Student: What are the two sequences?

Tutor: The target is mammalian Trafficking protein particle complex subunit 6A: MADTVLFEFLHTEMVAELWAHDPDPGPGGQKMSLSVLEGMGFRVGQALGERLPRETLAFREELDVLKFLCKDLWVAVFQKQMDSLRTNHQGTYVLQDNSFPLLLPMASGLQYLEEAPKFLAFTCGLLRGALYTLGIESVVTASVAALPVCKFQVVIPKS

The starting design is a 64-residue minibinder: MKISKEELKNLTFKELEEKLKSGKIPEEYRIQMLIIYVFLTGMNLTEEEKDEKLKKFAKRLIKQ

Computed backbone of the complex, before any changes:
């Protein structure tokens, strides 16, 4: 058996529990459940940002924090690193995982694209929460152009 | 003093909280047990349901 990352198991159980309590959500009910997922991700991200081994105060610039997300944090959760990190140097970053674990079970069917928000909301929260704990407020969105590739856009407003 | 793998498998939710605060969780499982803790606090679960799911998740973690 391929080693299944514990996080995939936890995430699957969490989604099942949230949707079991609201089996026929209208559009508002779906938004509430996705908001709960993002919020739980945010709390995990805060906890990880506080507790993962990292160079204490070694973040010399914003990019160093984003590199920490792609390496240390991603390894802690998904047991892999992200494949790329790109920036427009104006506060927008794109973090890309070419084989995103939460999308792998669904890579065989087109209907899974419609279900993608259930499998991305937590992770968007995770990234936002880790950034928040490290002193960076952000907006994180995810997109899937082709399964199982996932791009996470991180926008850090310039003040 | 760290608790054993067998003790990890049998923690209640309240015990998990205490062990995380006191640093008793073996280092190799600390981050994942913290993730489990946050997951369980975010769900709308009774204490018995938290204990039940914790046991399930901890067994899965240690089996890996």
């Amino acid at each position: 058996m391929a080693d299944t990352v514990l996080f995939e198991f936890l995430h699957t159980e969490m989604v099942a529990e949230l949707w079991a309590h609201d089996p026929d959500p209208g559009p508002g009910g779906q938004k509430m459940s996705l908001s709960v997922l993002e919020g739980m991700g945010f709390r995990v991200g805060q906890a990880l940002g506080e507790r993962l081994p990292r160079e204490t105060l070694a973040f010399r610039e914003e990019l160093d924090v984003l590199k920490f997300l792609c390496k240390d944090l991603w390894v802690a959760v998904f047991q892999k690193q992200m494949d790329s990190l790109r920036t427009n140097h104006q506060g927008t970053y794109v973090l890309q995982d070419n084989s995103f674990p939460l999308l792998l079970p669904m890579a065989s069917g087109l209907q899974y694209l419609e279900e993608a928000p259930k499998f991305l909301a937590f992770t968007c929260g995770l990234l936002r929460g880790a950034l928040y704990t490290l002193g960076i407020e952000s907006v994180v969105t995810a997109s899937v152009a082709a399964l199982p590739v996932c791009k996470f856009q991180v926008v850090i407003p310039k003040s | 003093m760290k608790i054993s793998k067998e003790e990890l498998k049998n923690l209640t939710f309240k015990e998990l909280e205490e062990k995380l605060k006191s640093g008793k969780i073996p280092e190799e499982y600390r981050i994942q047990m913290l993730i489990i803790y946050v997951f369980l606090t975010g769900m709308n679960l009774t204490e018995e349901e938290k204990d039940e799911k914790l046991k399930k998740f901890a067994k899965r973690l240690i089996k890996q």

All structures and outcomes here are computed, not measured: a variant's standing reflects how its predicted interface scores.

Student: Where does the binder sit?

Tutor: On a mostly helical surface. The binder's third helix lies against nonpolar target residues including L10, M14, V44 and L48, flanked by the positive R43 and R51. Its fourth helix meets the target's L6 and F9 and the negative E13 and E17. Each variant is compared with the parent sequence, the best design up to that point.

Student: What happens with F57Y and Q64V?

Tutor: The variant scores about level with the parent sequence, which stays. In helix 4, tyrosine covers the target's F9, L10 and E13 as phenylalanine does. At the binder's tip, valine gives up glutamine's contact with target L6 and its hydrogen bond to the T4 backbone, at no evident net cost.

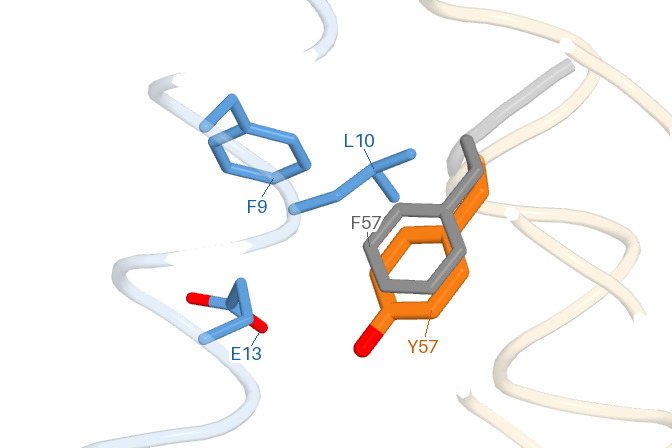
F57Y beside target F9, L10 and E13, with the old side chain gray, the new one orange and target residues blue. Only one of the repeated predictions is pictured each time, with dashes for its possible hydrogen bonds; the discussion ignores those that don't recur across predictions.

Student: And G42S with M43H?

Tutor: Again the score hardly moves, and neither is kept. Serine at binder position 42, in helix 3, reaches the target's M40 and hydrogen bonds to R43, both of which glycine only grazes. The loop histidine trades target M14 and E17 for L18. The binder also shifts, so gains and losses may cancel.

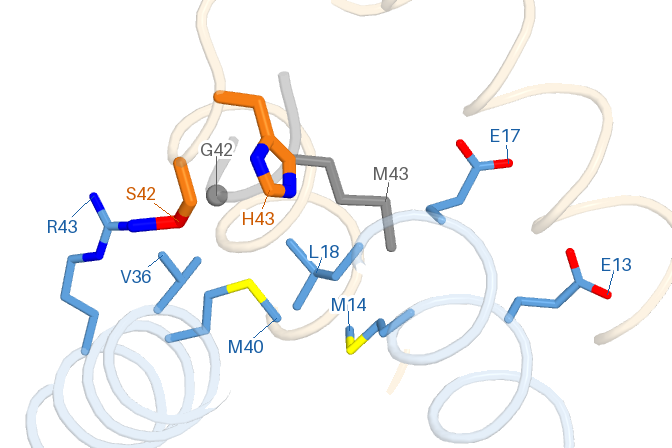
G42S and M43H near target M14, E17, L18, M40 and R43.

Student: What about Q32M and L45F?

Tutor: This pair scores above the parent sequence and is carried forward. In helix 3, methionine gives up a hydrogen bond to the target's A76 backbone but adds F7 to its contact with L6, a nonpolar patch suited to its chemistry. The loop phenylalanine rests against target E17, which leucine scarcely reaches. Either mutation could be responsible.

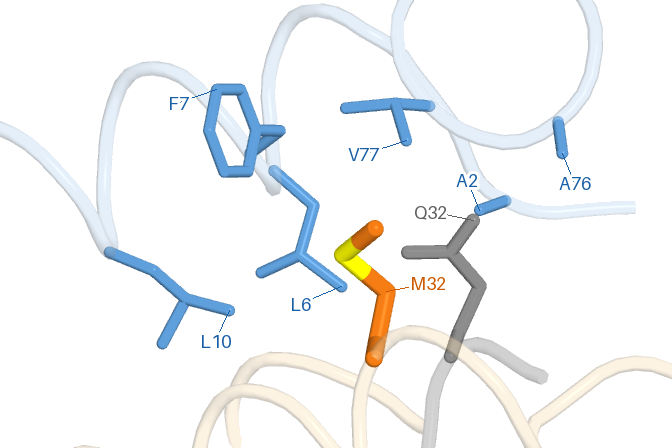
Q32M with target L6, F7, A76 and V77.

Student: How does G42T do alone?

Tutor: It scores above the parent sequence and is kept. Where glycine has no side chain to offer, threonine leans on the target's M40 and hydrogen bonds to R43. Its methyl and hydroxyl plausibly suit this mixed nonpolar and charged spot, although serine's similar contacts bring no net gain alongside M43H.

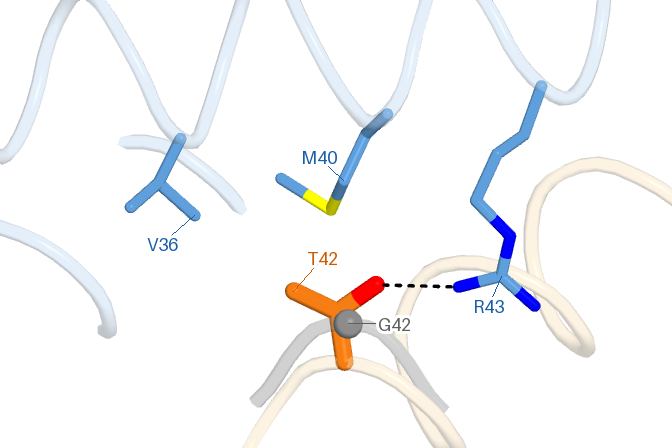
G42T beside target V36, M40 and R43.

Student: Then R30F with T42Q?

Tutor: The result is roughly a tie, so the parent sequence stands. Phenylalanine in helix 3 still touches the target's R51, without arginine's like charge, but the binder's K2 now lies near R51. Glutamine preserves threonine's contacts and extends to target V36, with no overall benefit.

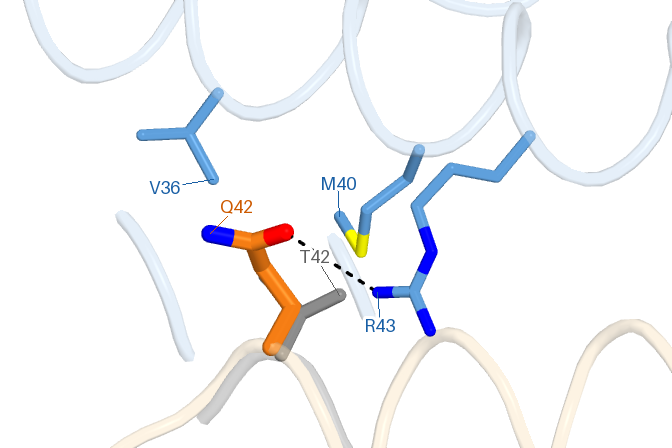
T42Q beside target V36, M40 and R43.

Student: What does F39I do?

Tutor: It scores below the parent sequence and is dropped. The binder's F39, in helix 3, spans target M14, E17 and M40. Isoleucine keeps M14 and finds F122, but loses the other two as the binder shifts. A branched side chain probably cannot replace the broad ring.

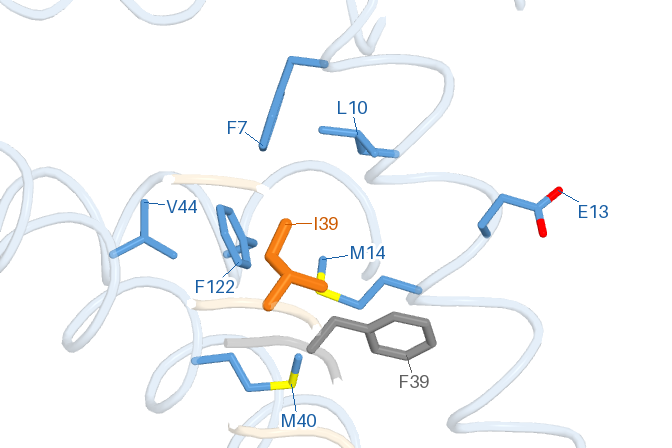
F39I among target residues including M14, M40 and F122.

Student: And F39V?

Tutor: That also falls below the parent sequence, so phenylalanine stays. Valine retains the target's M14 and M40 but misses E17, and the binder's I35 loses M14. Being nonpolar seems insufficient here without the size or shape.

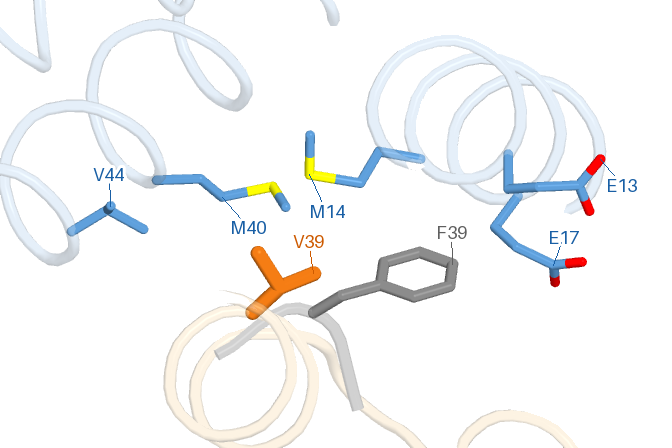
F39V with target M14, E17 and M40.

Student: How do V38F and K56Q fare?

Tutor: They score far below the parent sequence and are discarded. In helix 3, the binder's V38 nestles among target M40, R43 and V44; phenylalanine loses M40, and the binder's L34 leaves target A47. In helix 4, glutamine forfeits lysine's salt bridge to target E13. Crowding, lost charge pairing or both could be responsible.

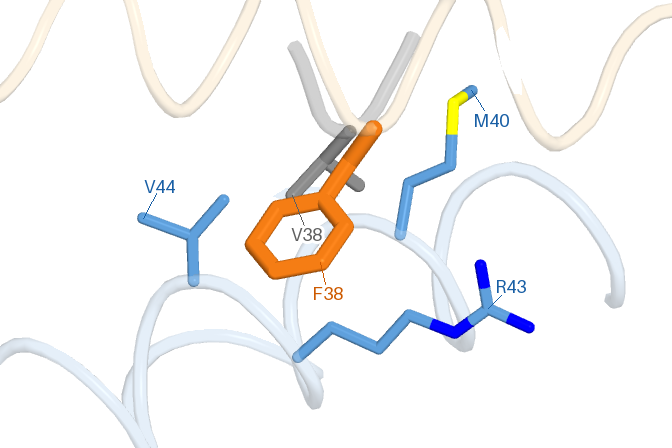
V38F against target M40, R43 and V44.

Student: What about F39N?

Tutor: This variant lands far below the parent sequence and is not kept. Like valine, asparagine touches the target's M14 and M40 and misses E17, but here the binder shifts. A small polar amide between methionines probably adds a cost for shedding water to the loss of the ring.

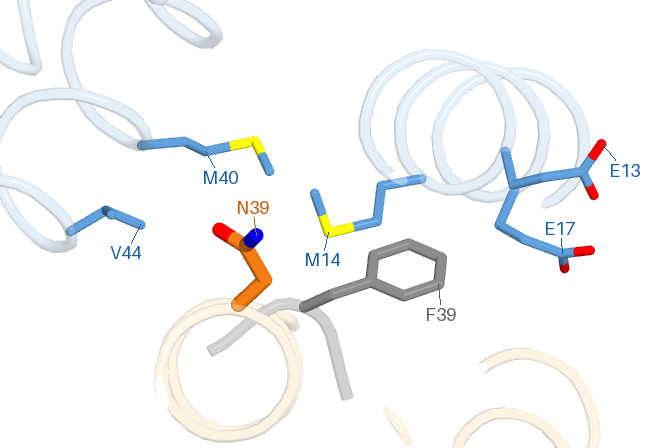
F39N with target M14, E17 and M40.

Student: And V38F paired with M43K?

Tutor: It scores far below the parent sequence, which stays. The prediction cannot place this binder reliably, so no new contacts can be read. The mutations replace a valine fitted against target M40, R43 and V44, and a methionine lying on E17 and L18. V38F is common to this drop and an earlier large one, which casts suspicion on its bulk without isolating it.

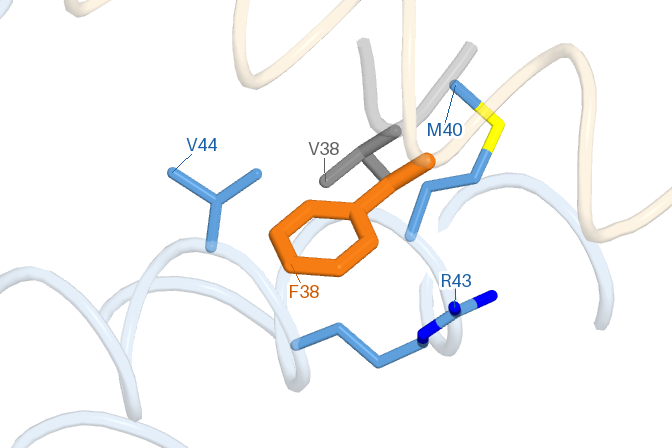
V38F shown with target M40, R43 and V44.

Student: What comes of L34E and F57M?

Tutor: They score about even with the parent sequence and are left behind. Glutamate in helix 3 keeps the target's A47 but loses V44. Methionine keeps only target E13, and the binder's K56 loses its salt bridge. However, the binder's L61 takes up target F9 and L10, perhaps compensating for the missing ring.

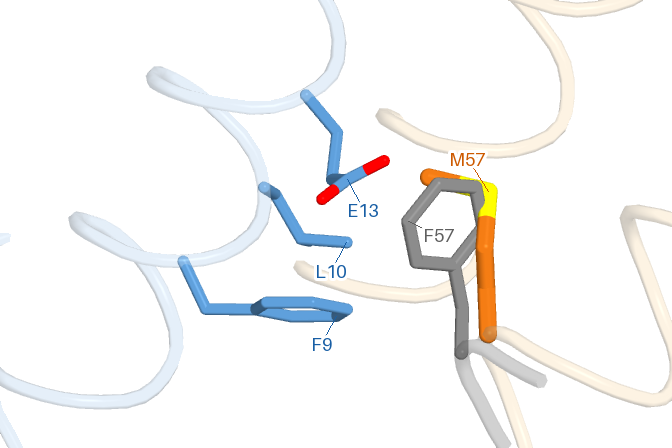
F57M beside target F9, L10 and E13.

Student: How about V38I with F45V?

Tutor: The pair scores below the parent sequence and is dropped. Isoleucine, though larger than valine, loses the target's M40. In the loop, valine fails to reach target E17 as phenylalanine does, and the binder's M43 loses L18. Either change could loosen this end of the interface.

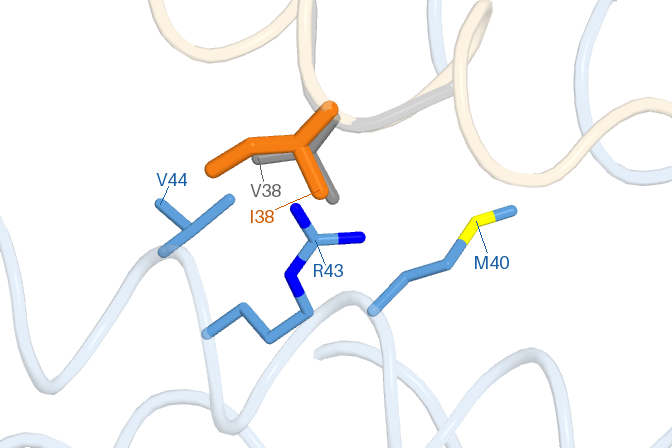
V38I against target M40, R43 and V44.

Student: And I31T?

Tutor: It scores above the parent sequence and is adopted. Threonine in helix 3 keeps isoleucine's contacts with target L48 and A76 and adds V77, while the binder's L34 gains L48. No new hydrogen bond appears, so the smaller side chain may simply let the helix settle better.

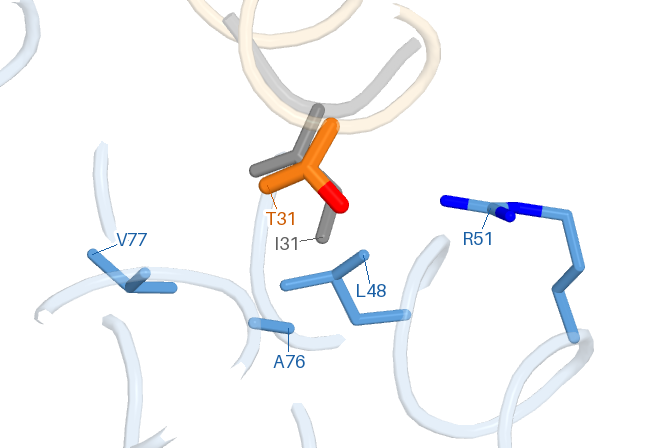
I31T with target L48, R51, A76 and V77.

Student: What does K53R do?

Tutor: Its score is essentially unchanged, so lysine stays. Either positive side chain, extending from helix 4, forms a salt bridge with the target's E17. The binder's I35 gains target F122, to no clear effect.

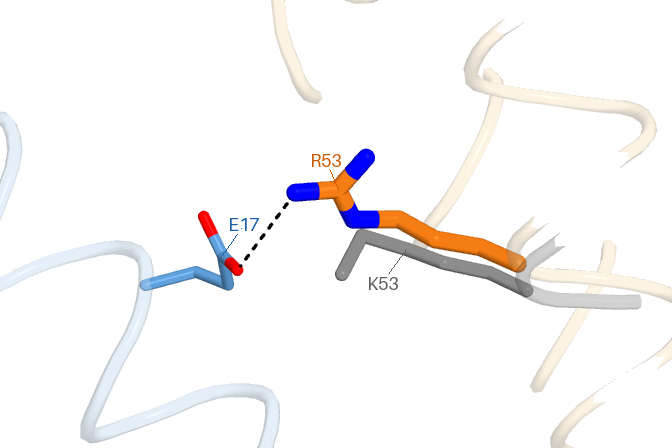
K53R beside target E17.

Student: What about R30F together with F57Y?

Tutor: Together they score above the parent sequence, and both are kept. Phenylalanine removes a positive charge beside the target's R51 and rests on both R51 and L48. Tyrosine keeps target F9, L10 and E13, and now hydrogen bonds to E13. Each appears earlier in a tied variant without its added contact, so context seems to matter, and neither gets sole credit.

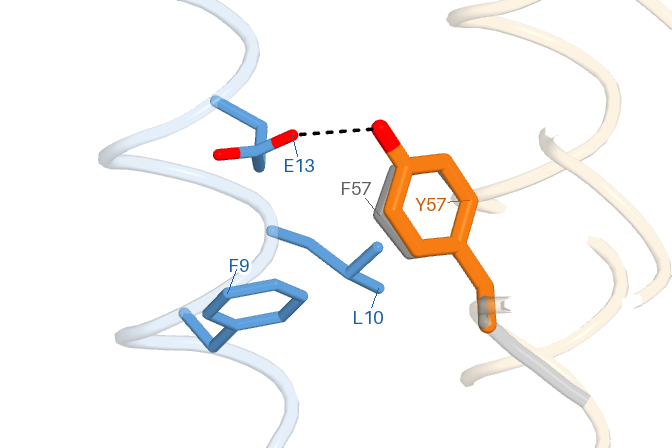
F57Y beside target F9, L10 and E13.

Student: And K53R with I62V?

Tutor: This variant scores above the parent sequence and replaces it. Arginine now forms salt bridges to both target E13 and E17, where lysine reaches only E17, and the binder's M43 regains E17. Position 62, in helix 4, makes no lasting target contact with either side chain. Arginine's broad charged head is a tempting explanation, but K53R alone ties on the earlier parent sequence, so I62V or the changed surroundings may contribute.

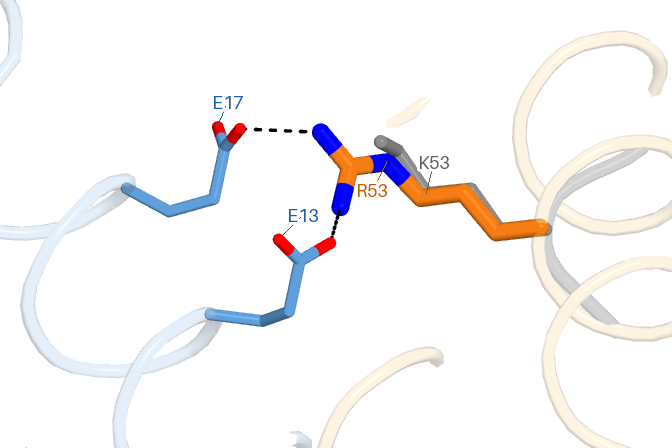
K53R with target E13 and E17.

Student: How do F39H and Q64D do?

Tutor: They score below the parent sequence and are not kept. Histidine, a smaller, more polar ring, holds the target's M14 and E17 but loses E13 and M40. The binder's R53 and Y57 also lose their polar bonds to E13. Aspartate abandons glutamine's contacts with target A2, V5 and L6, so the cause could lie at either position.

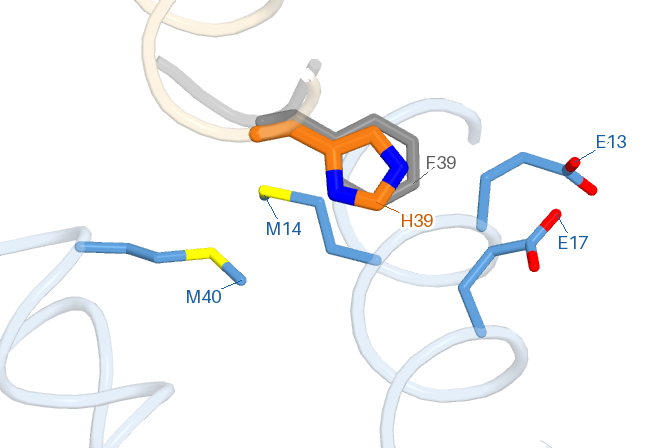
F39H with target E13, M14, E17 and M40.

Student: What about F45I and Q64K?

Tutor: These come in below the parent sequence too, leaving it in place. Neither new side chain holds on to the target: isoleucine loses E17, and lysine loses A2, V5 and L6, including the backbone hydrogen bond. The binder's F39 and M43 also come away from target M40, suggesting the disturbance spreads.

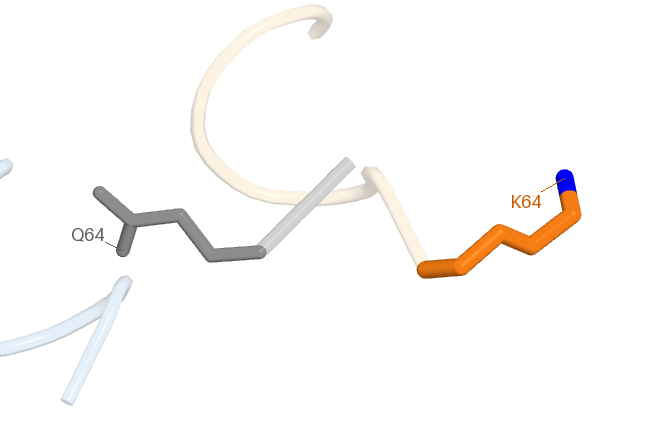
Q64K, with the old binder laid onto the new pose and no target residue close enough to draw.

Student: And M32Q with T41S?

Tutor: They score on a par with the parent sequence, which stays. Glutamine retains the target's L6 but loses F7 and V77, while serine in helix 3 preserves threonine's hydrogen bond to R43. Methionine's extra contacts therefore look dispensable in this setting.

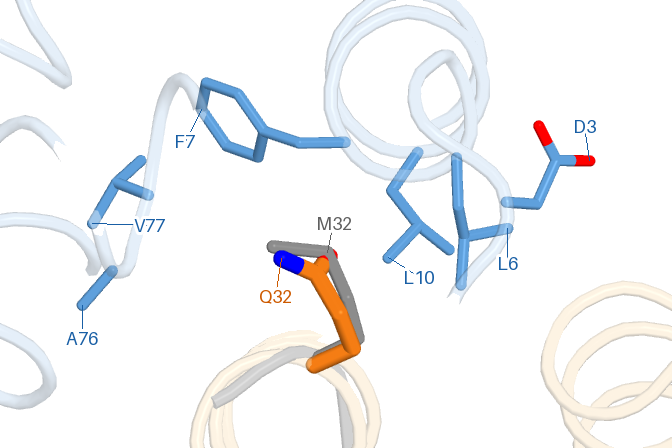
M32Q with target L6, F7, A76 and V77.

Student: Which design is best overall?

Tutor: The one carrying R30F, I31T, Q32M, G42T, L45F, K53R, F57Y and I62V. It scores far above the starting design, with a confidently predicted interface, though whether it really binds is unknown.

Its sequence is: MKISKEELKNLTFKELEEKLKSGKIPEEYFTMMLIIYVFLTTMNFTEEEKDERLKKYAKRLVKQ

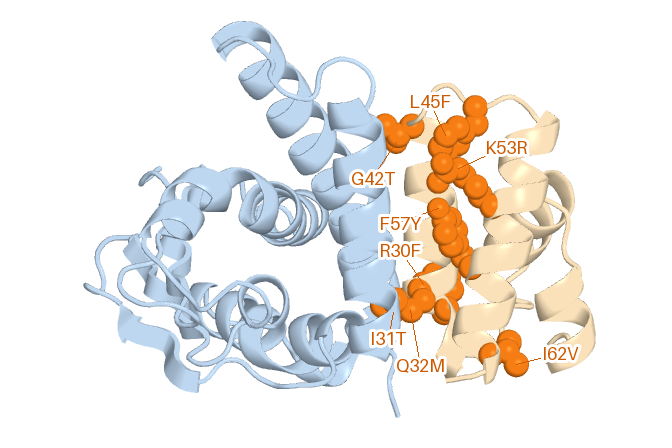
The final complex, with the target pale blue, the binder pale orange and side chains that differ from the start as orange spheres.

Student: So what does this target want from a binder?

Tutor: The predictions favor a closely fitted helix 3. That means phenylalanine at binder position 39 over target M14 and M40, and a compact valine at 38 against M40, R43 and V44. Threonine suits both 31, beside target L48, A76 and V77, and 42, where it hydrogen bonds to R43.

Evidence from paired mutations is less certain. It favors phenylalanine at binder position 45 against target E17, and an uncharged ring at 30 beside R51. In helix 4, it favors arginine at 53 and lysine at 56 facing the target's acidic E13 and E17, with tyrosine at 57 bonding to E13. Binder positions 32, 34 and 41 seem more forgiving.

The clearest thing to avoid is a smaller or polar residue at binder position 39. More tentatively, the predictions disfavor extra bulk at 38, branched aliphatic residues at 45 and a charge in place of glutamine at 64.